Mutations in a minibinder against a YkgJ family cysteine cluster protein

The target is a YkgJ family cysteine cluster protein from Geobacteraceae, possibly a single domain of it.

Target sequence: MNDQNVWHAAVAAITGQYHRLPQPVRAMLREKGGAICSAKEELHRLAHEMGSSVICASCGGECCLRGKYHFTVADLLIYRSTNAELFEPRFGRDFCPYLGDAGCLMQPSLRPFNCITFNCERVEGLWEPERIEEFYRRERELRRLYNELEVALGSQVRQGLLMGQSD

Starting binder sequence: MTPAEFERDLFEEIRTLKRELLELVEEVAEETGDEDAIMQLFAAFADYLDDADQAETPEEREEVLRRFLRELREILRQ

Predicted structure:
Amino acid sequence: MNDQNVWHAAVAAITGQYHRLPQPVRAMLREKGGAICSAKEELHRLAHEMGSSVICASCGGECCLRGKYHFTVADLLIYRSTNAELFEPRFGRDFCPYLGDAGCLMQPSLRPFNCITFNCERVEGLWEPERIEEFYRRERELRRLYNELEVALGSQVRQGLLMGQSD
Amino acid sequence: MTPAEFERDLFEEIRTLKRELLELVEEVAEETGDEDAIMQLFAAFADYLDDADQAETPEEREEVLRRFLRELREILRQ
Repeated sequence: MNDQNVWHAAVAAITGQYHRLPQPVRAMLREKGGAICSAKEELHRLAHEMGSSVICASCGGECCLRGKYHFTVADLLIYRSTNAELFEPRFGRDFCPYLGDAGCLMQPSLRPFNCITFNCERVEGLWEPERIEEFYRRERELRRLYNELEVALGSQVRQGLLMGQSD
Repeated sequence: MTPAEFERDLFEEIRTLKRELLELVEEVAEETGDEDAIMQLFAAFADYLDDADQAETPEEREEVLRRFLRELREILRQ
């Protein structure tokens, strides 16, 4: 199965579904998607203030090895509702298809839940305990926002974009 | 145990389980490449996080953890 063809087919299908949504549903998606993006930006800012970008640059992004299925239907809907430009994945490598030459192809506010919330031990090992606690409280809030989106749109929005095409 | 100590203990449990989950995912990817199992492992962890947030006593939280670990073993059984 060709991942690139699966990706393009899934993107086309979900984009079509997005445009067929009633205007009130699209407005709700913009509002909840905006809140999700803001919460992700805060998580990224906190991790960045504690040195994550320096550590990730030195290790080459090892924690991104299995990111292929983290990009979900919900994430694509957020891209569409915010009018963010969708990237082109680089399939066929032993690395995450969303990893480009300069790092992740997704800006932090648009990264999938698992990608913005999972930090490797090298990163978290340097954090002060109160910072770790703040990070997990913010992660809990982000999780609540995703659950609200699932309640509004159905559990299928949590499914990886590529999974529905593989089987 | 105080409410603050209960929450801090929960966050340490979550931190430990995240590390162990990522190691398990890497083992599955290397040994079998079973991508469906990898997705199920992450889904099980998401359920654990929701359930653990709702646990109000150490006994309830222990049951949530036990249920999560049982689910992991079932996912890895083939």

All structures and binding outcomes described here are computed predictions rather than measurements.

The R19W+F42Y+D50N design is predicted to bind more tightly than the starting binder. On binder helix 1, R19 forms a salt bridge with target E121, whereas W19 lies against target C120, E121 and E124 and hydrogen-bonds to the backbone of N119. On helix 2, Y42 keeps the contact with target H70 but not F118, and N50 exchanges a salt bridge with target R143 for a hydrogen bond to N147. No mutation can be credited alone, and all three pass into the new parent, the design on which further changes are made.

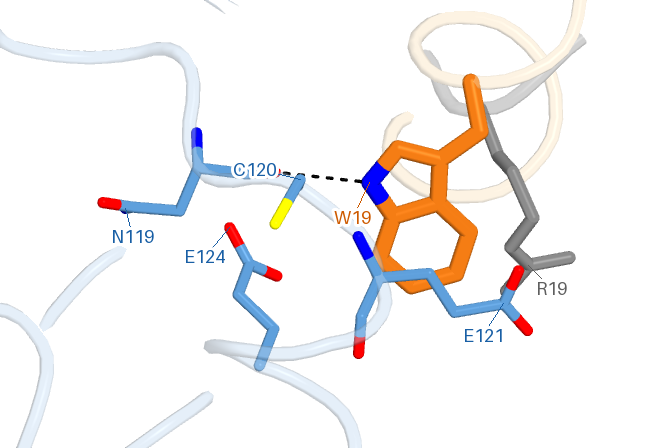
R19W beside target N119, C120, E121 and E124, with the old side chain in gray, the new one in orange and target residues in blue. In every panel, a dashed line is a polar contact in that particular model; the text counts only contacts that most of the models share.

With M39Y on helix 2, the parent is predicted to be outperformed. Tyrosine touches the same target residues as methionine, Y69 and M163, so the gain may come from a broad, rigid ring fitting this hydrophobic surface better. Y39 is carried forward.

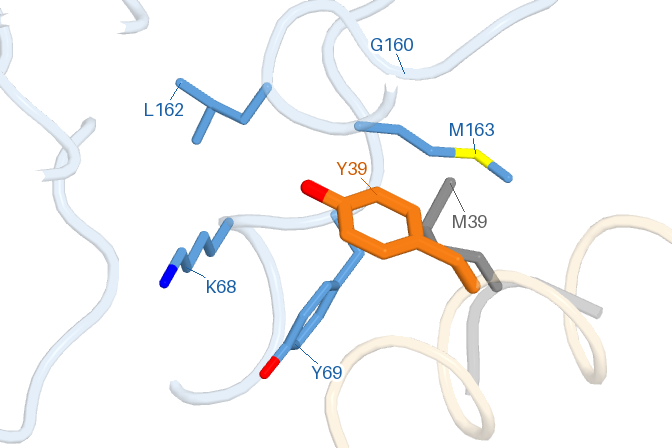
M39Y with target Y69, L162 and M163.

L49K gives a large loss of predicted affinity. On helix 2, leucine rests against target R143. Lysine keeps that contact and forms a salt bridge with target E139, but it also puts a positive charge beside the arginine, and binder W19 loses its backbone hydrogen bond. Repulsion plausibly outweighs the new ion pair, and L49 stays.

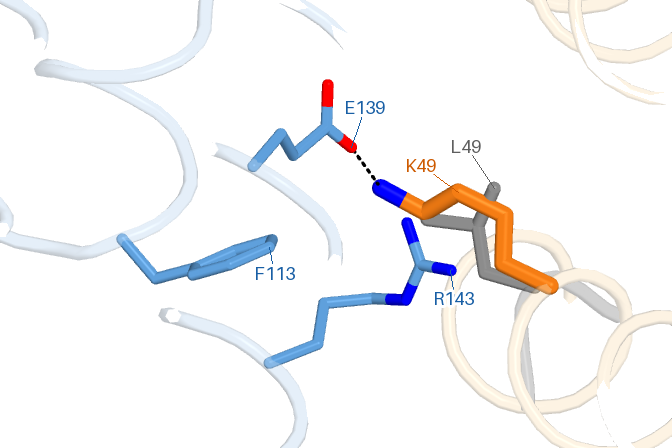
L49K with target E139 and R143.

Modelling E7Q+Y39F+D53N suggests severely impaired binding. The variant cannot be placed reliably on the target, so its contacts are unknown. In the parent, E7 pairs with target R137 and R140, and D53 with R140 and R143. Neutralizing both acids is a likely cause, although removal of the Y39 hydroxyl may contribute. The parent is retained.

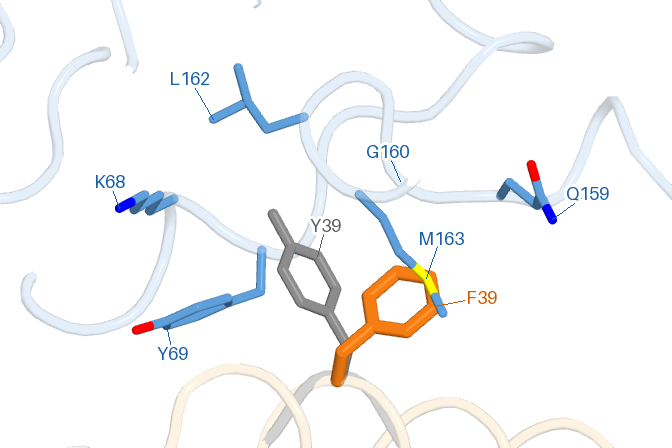
Y39F near target Y69 and M163, with the variant laid onto the parent's pose.

K18M appears highly detrimental to predicted binding, and no dependable complex emerges. From helix 1, the parent's lysine lies along target F118, forms a salt bridge with E124 and hydrogen-bonds to Y136. Methionine offers a similar nonpolar length without the charged amino group, which suggests that this group is important. K18 is kept.

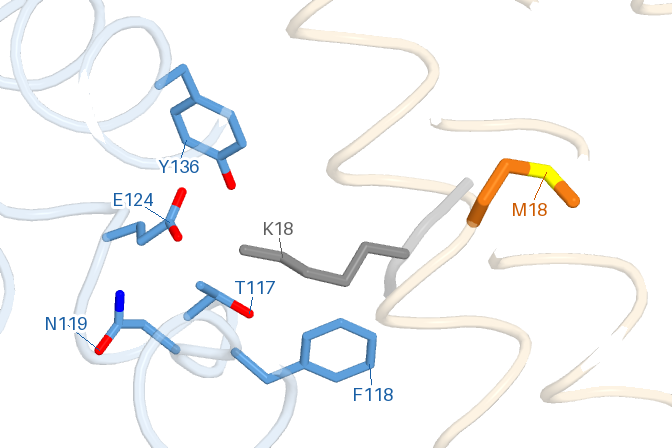
K18M near target F118, E124 and Y136, with the variant laid onto the parent's pose.

The I14F design is expected to bind much less tightly than the parent. Both side chains reach target Y136 from helix 1, but with phenylalanine the binder loses the E7 salt bridge to target R137, the W19 hydrogen bond to N119 and the A29 contact with R66. Such scattered losses suggest that the larger ring shifts the whole helix, and I14 remains.

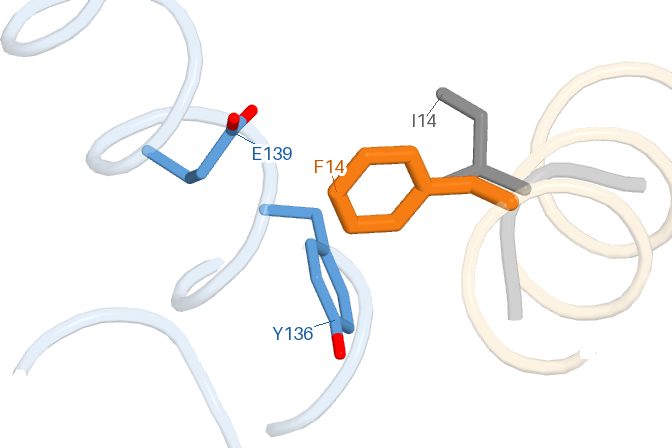
I14F with target Y136 and E139.

Set against L10E+L21K+E30D, the parent is predicted to be by far the better binder. Positions 10 and 30 of helix 1 previously only grazed the target, and now form salt bridges with its R140 and R66, respectively. However, K21 gives up the leucine's contact with target F118, I14 leaves Y136, and K18 loses its bonds to E124 and Y136 while pairing with E139. The added salt bridges apparently do not compensate, though the mutations cannot be separated. None is adopted.

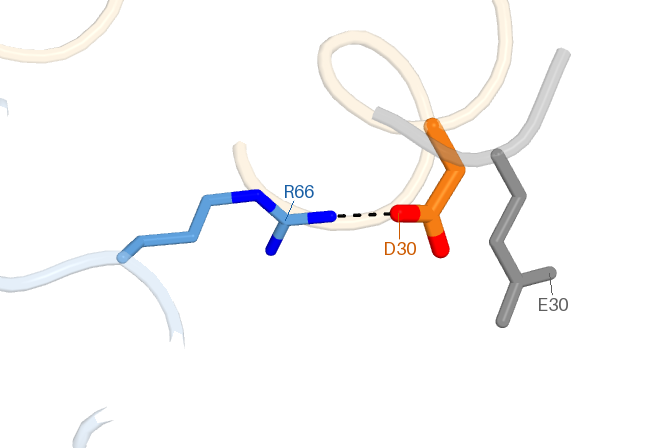
E30D with target R66, with the parent binder laid onto the new pose.

For L10K+K18A+I38L, predicted affinity falls steeply, and the binding mode is unresolved. Alanine removes the side chain that touched target F118, E124 and Y136, which could suffice given the K18M result. K10 may also bring positive charge near target R140, and L38 reshapes a side chain that met target Y69. The parent stands.

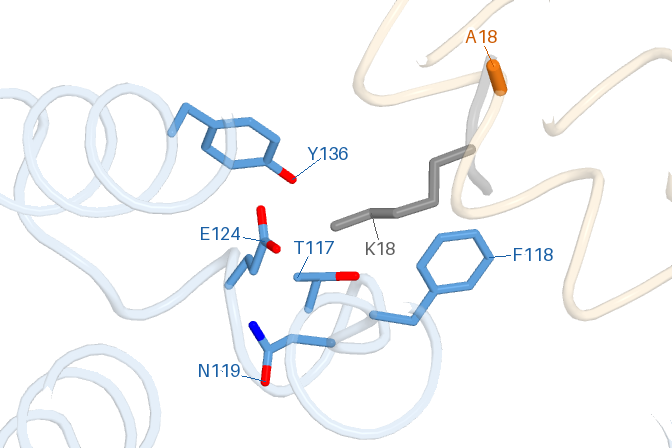
K18A near target F118, E124 and Y136, with the variant laid onto the parent's pose.

In the model, R8M leaves binding essentially unaffected. Early in helix 1, arginine touches target E133 without forming a salt bridge, while methionine lies against P129 and I132. One modest contact seems to replace another, and the parent keeps R8.

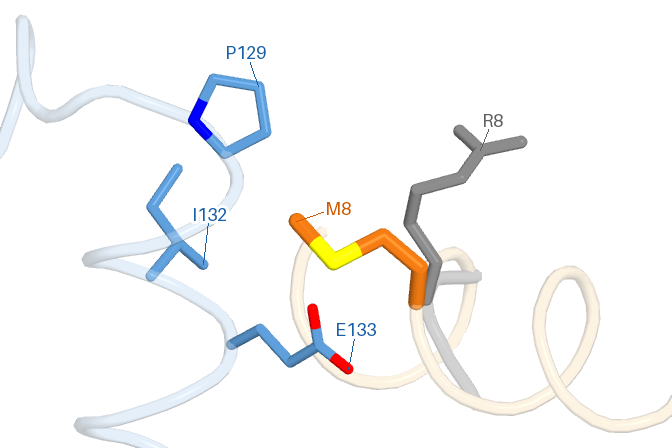
R8M with target P129, I132 and E133.

R8Y appears detrimental to predicted binding. Tyrosine preserves the contact with target E133 and adds P129, while binder R15 gains a hydrogen bond to the backbone of target E124. These contacts do not explain the decline, and the mutation is dropped.

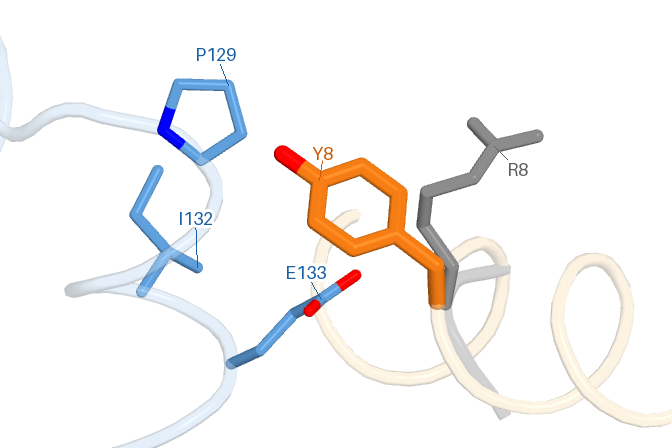
R8Y with target P129, I132 and E133.

The I38Q design is predicted to bind far more weakly than the parent, and its position on the target is uncertain. Isoleucine on helix 2 meets the ring of target Y69, and a polar amide is probably a poor substitute in this hydrophobic contact. I38 is retained.

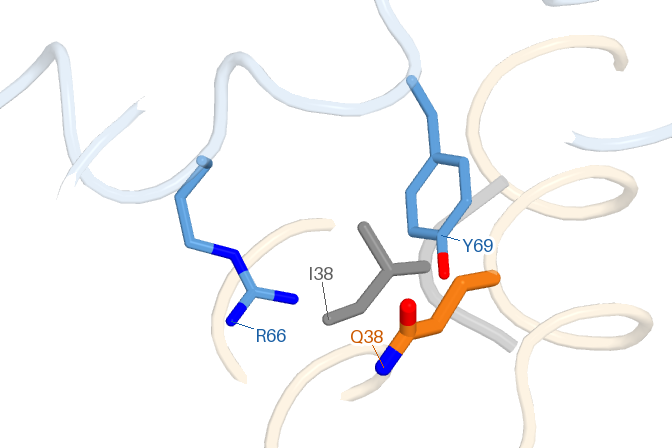
I38Q with target R66 and Y69.

With I38W, the parent is again expected to be much the stronger binder, and the variant yields no trustworthy complex. Tryptophan is hydrophobic but much larger than isoleucine. Together with I38Q, this suggests that the space beside target Y69 needs a nonpolar side chain of limited size. I38 stays.

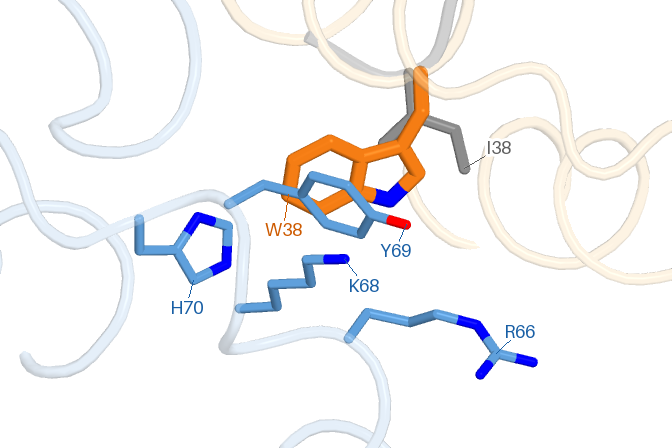
I38W near target Y69 and H70, with the variant laid onto the parent's pose.

Y39R brings a sharp drop in predicted affinity. Arginine still reaches target M163 but loses Y69. Since both methionine and tyrosine touch that ring and fare better, the site seems to prefer an uncharged side chain that spans both target residues. Y39 is kept.

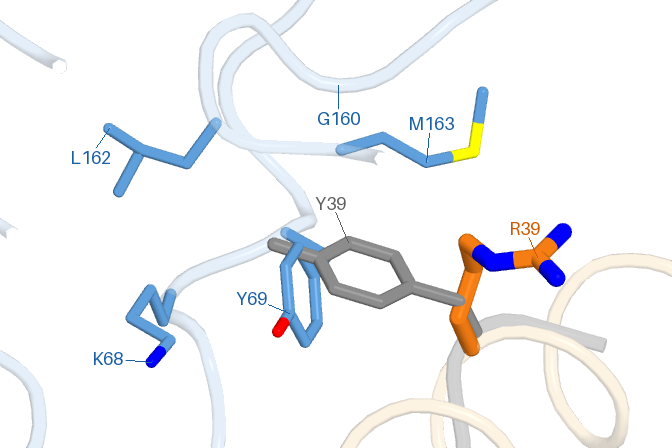
Y39R with target Y69, L162 and M163.

When I14M+W19R+L49M is modelled, binding appears about unchanged. M14 only brushes target Y136 and R143, R19 trades the tryptophan's contacts for the original salt bridge with E121, and M49 replaces leucine against R143. Binder R15 also pairs with target E121, and K18 switches from E124 to E139. Tryptophan is therefore dispensable in this combination, although gains and losses may cancel. The parent is unchanged.

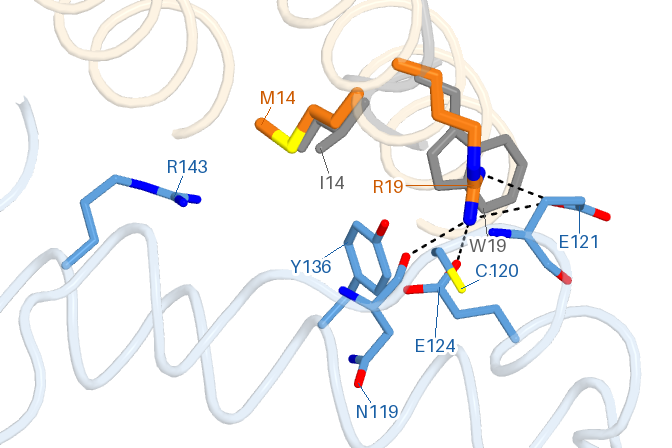
W19R and I14M with target N119, C120, E121, E124, Y136 and R143.

L22E appears beneficial to predicted binding. Like leucine, the glutamate on helix 1 lies against target F118, presumably through its methylene groups, and it makes no salt bridge with the target. Binder K18 moves from target E124 to E139 and W19 gains contact with F118, while F45 loses F118 and A29 loses R66. The benefit may lie in this rearrangement, but the contacts give no clear cause. E22 enters the parent.

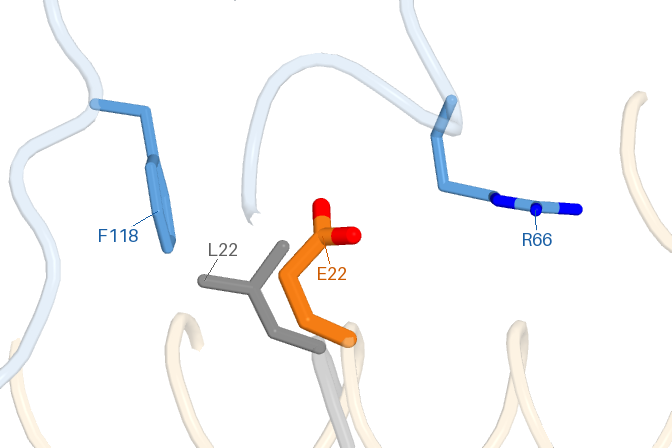
L22E with target R66 and F118.

The R15K+K18R+L49I design is computed to bind much less tightly than the parent. K15 keeps the salt bridge with target E124 but loses the arginine's contacts with I132 and Y136. R18 hydrogen-bonds to target T117 and the backbone of N114 and still touches F118, but gives up Y136 and E139. I49 remains against target R143. Binder I14 also leaves Y136, so poorer coverage of that tyrosine is a plausible cause, though no mutation is isolated. Conserving charge is apparently not enough, and the parent is retained.

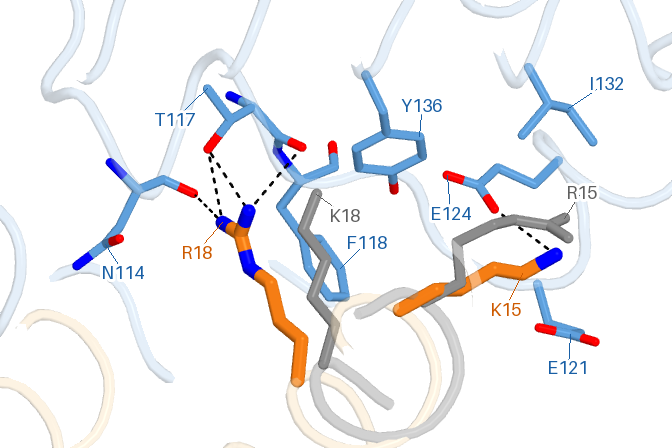
K18R and R15K with target N114, T117, F118, E124, I132 and Y136.

The best design overall carries R19W+L22E+M39Y+F42Y+D50N. It is predicted to bind far better than the starting binder, with a confidently modelled interface.

Final binder sequence: MTPAEFERDLFEEIRTLKWELEELVEEVAEETGDEDAIYQLYAAFADYLNDADQAETPEEREEVLRRFLRELREILRQ

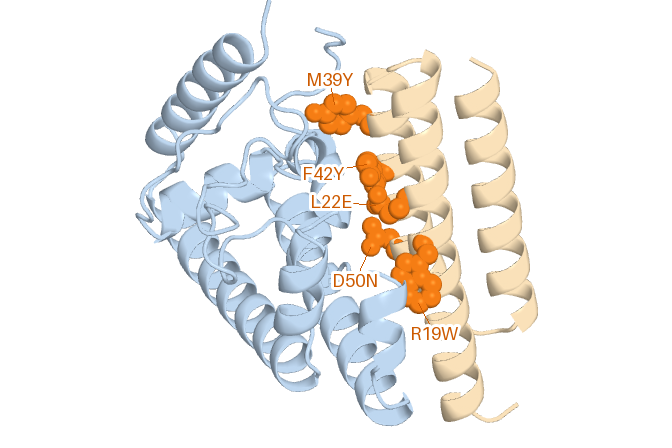
The final complex, with the target in pale blue, the binder in pale orange and the side chains that differ from the start as orange spheres.

On helix 1, the predictions favor lysine at position 18, where it lies against target F118 and Y136 and reaches an acidic partner. Binder F11, I14 and R15 also cover Y136, although F11 is untested. Glutamate is preferred to leucine at 22, and tryptophan at 19 suits the target's F118–C120 loop without being essential. Position 8 offers no gain from either substitution tried.

On helix 2, the predictions favor a compact hydrophobic residue at 38 and tyrosine at 39 against target Y69 and M163, with Y42 and N50 supported only as part of a combination. The target's R137, R140 and R143 appear to want acids at binder positions 7 and 53 and an uncharged side chain at 49. Binder E26 and E35 pair with target R66 and K68, but neither is varied. The models argue against removing the charge at 18, placing a positive charge at 39 or 49, introducing bulky rings at 14 or 38 or a polar amide at 38, and adding salt bridges at the expense of existing hydrophobic contacts.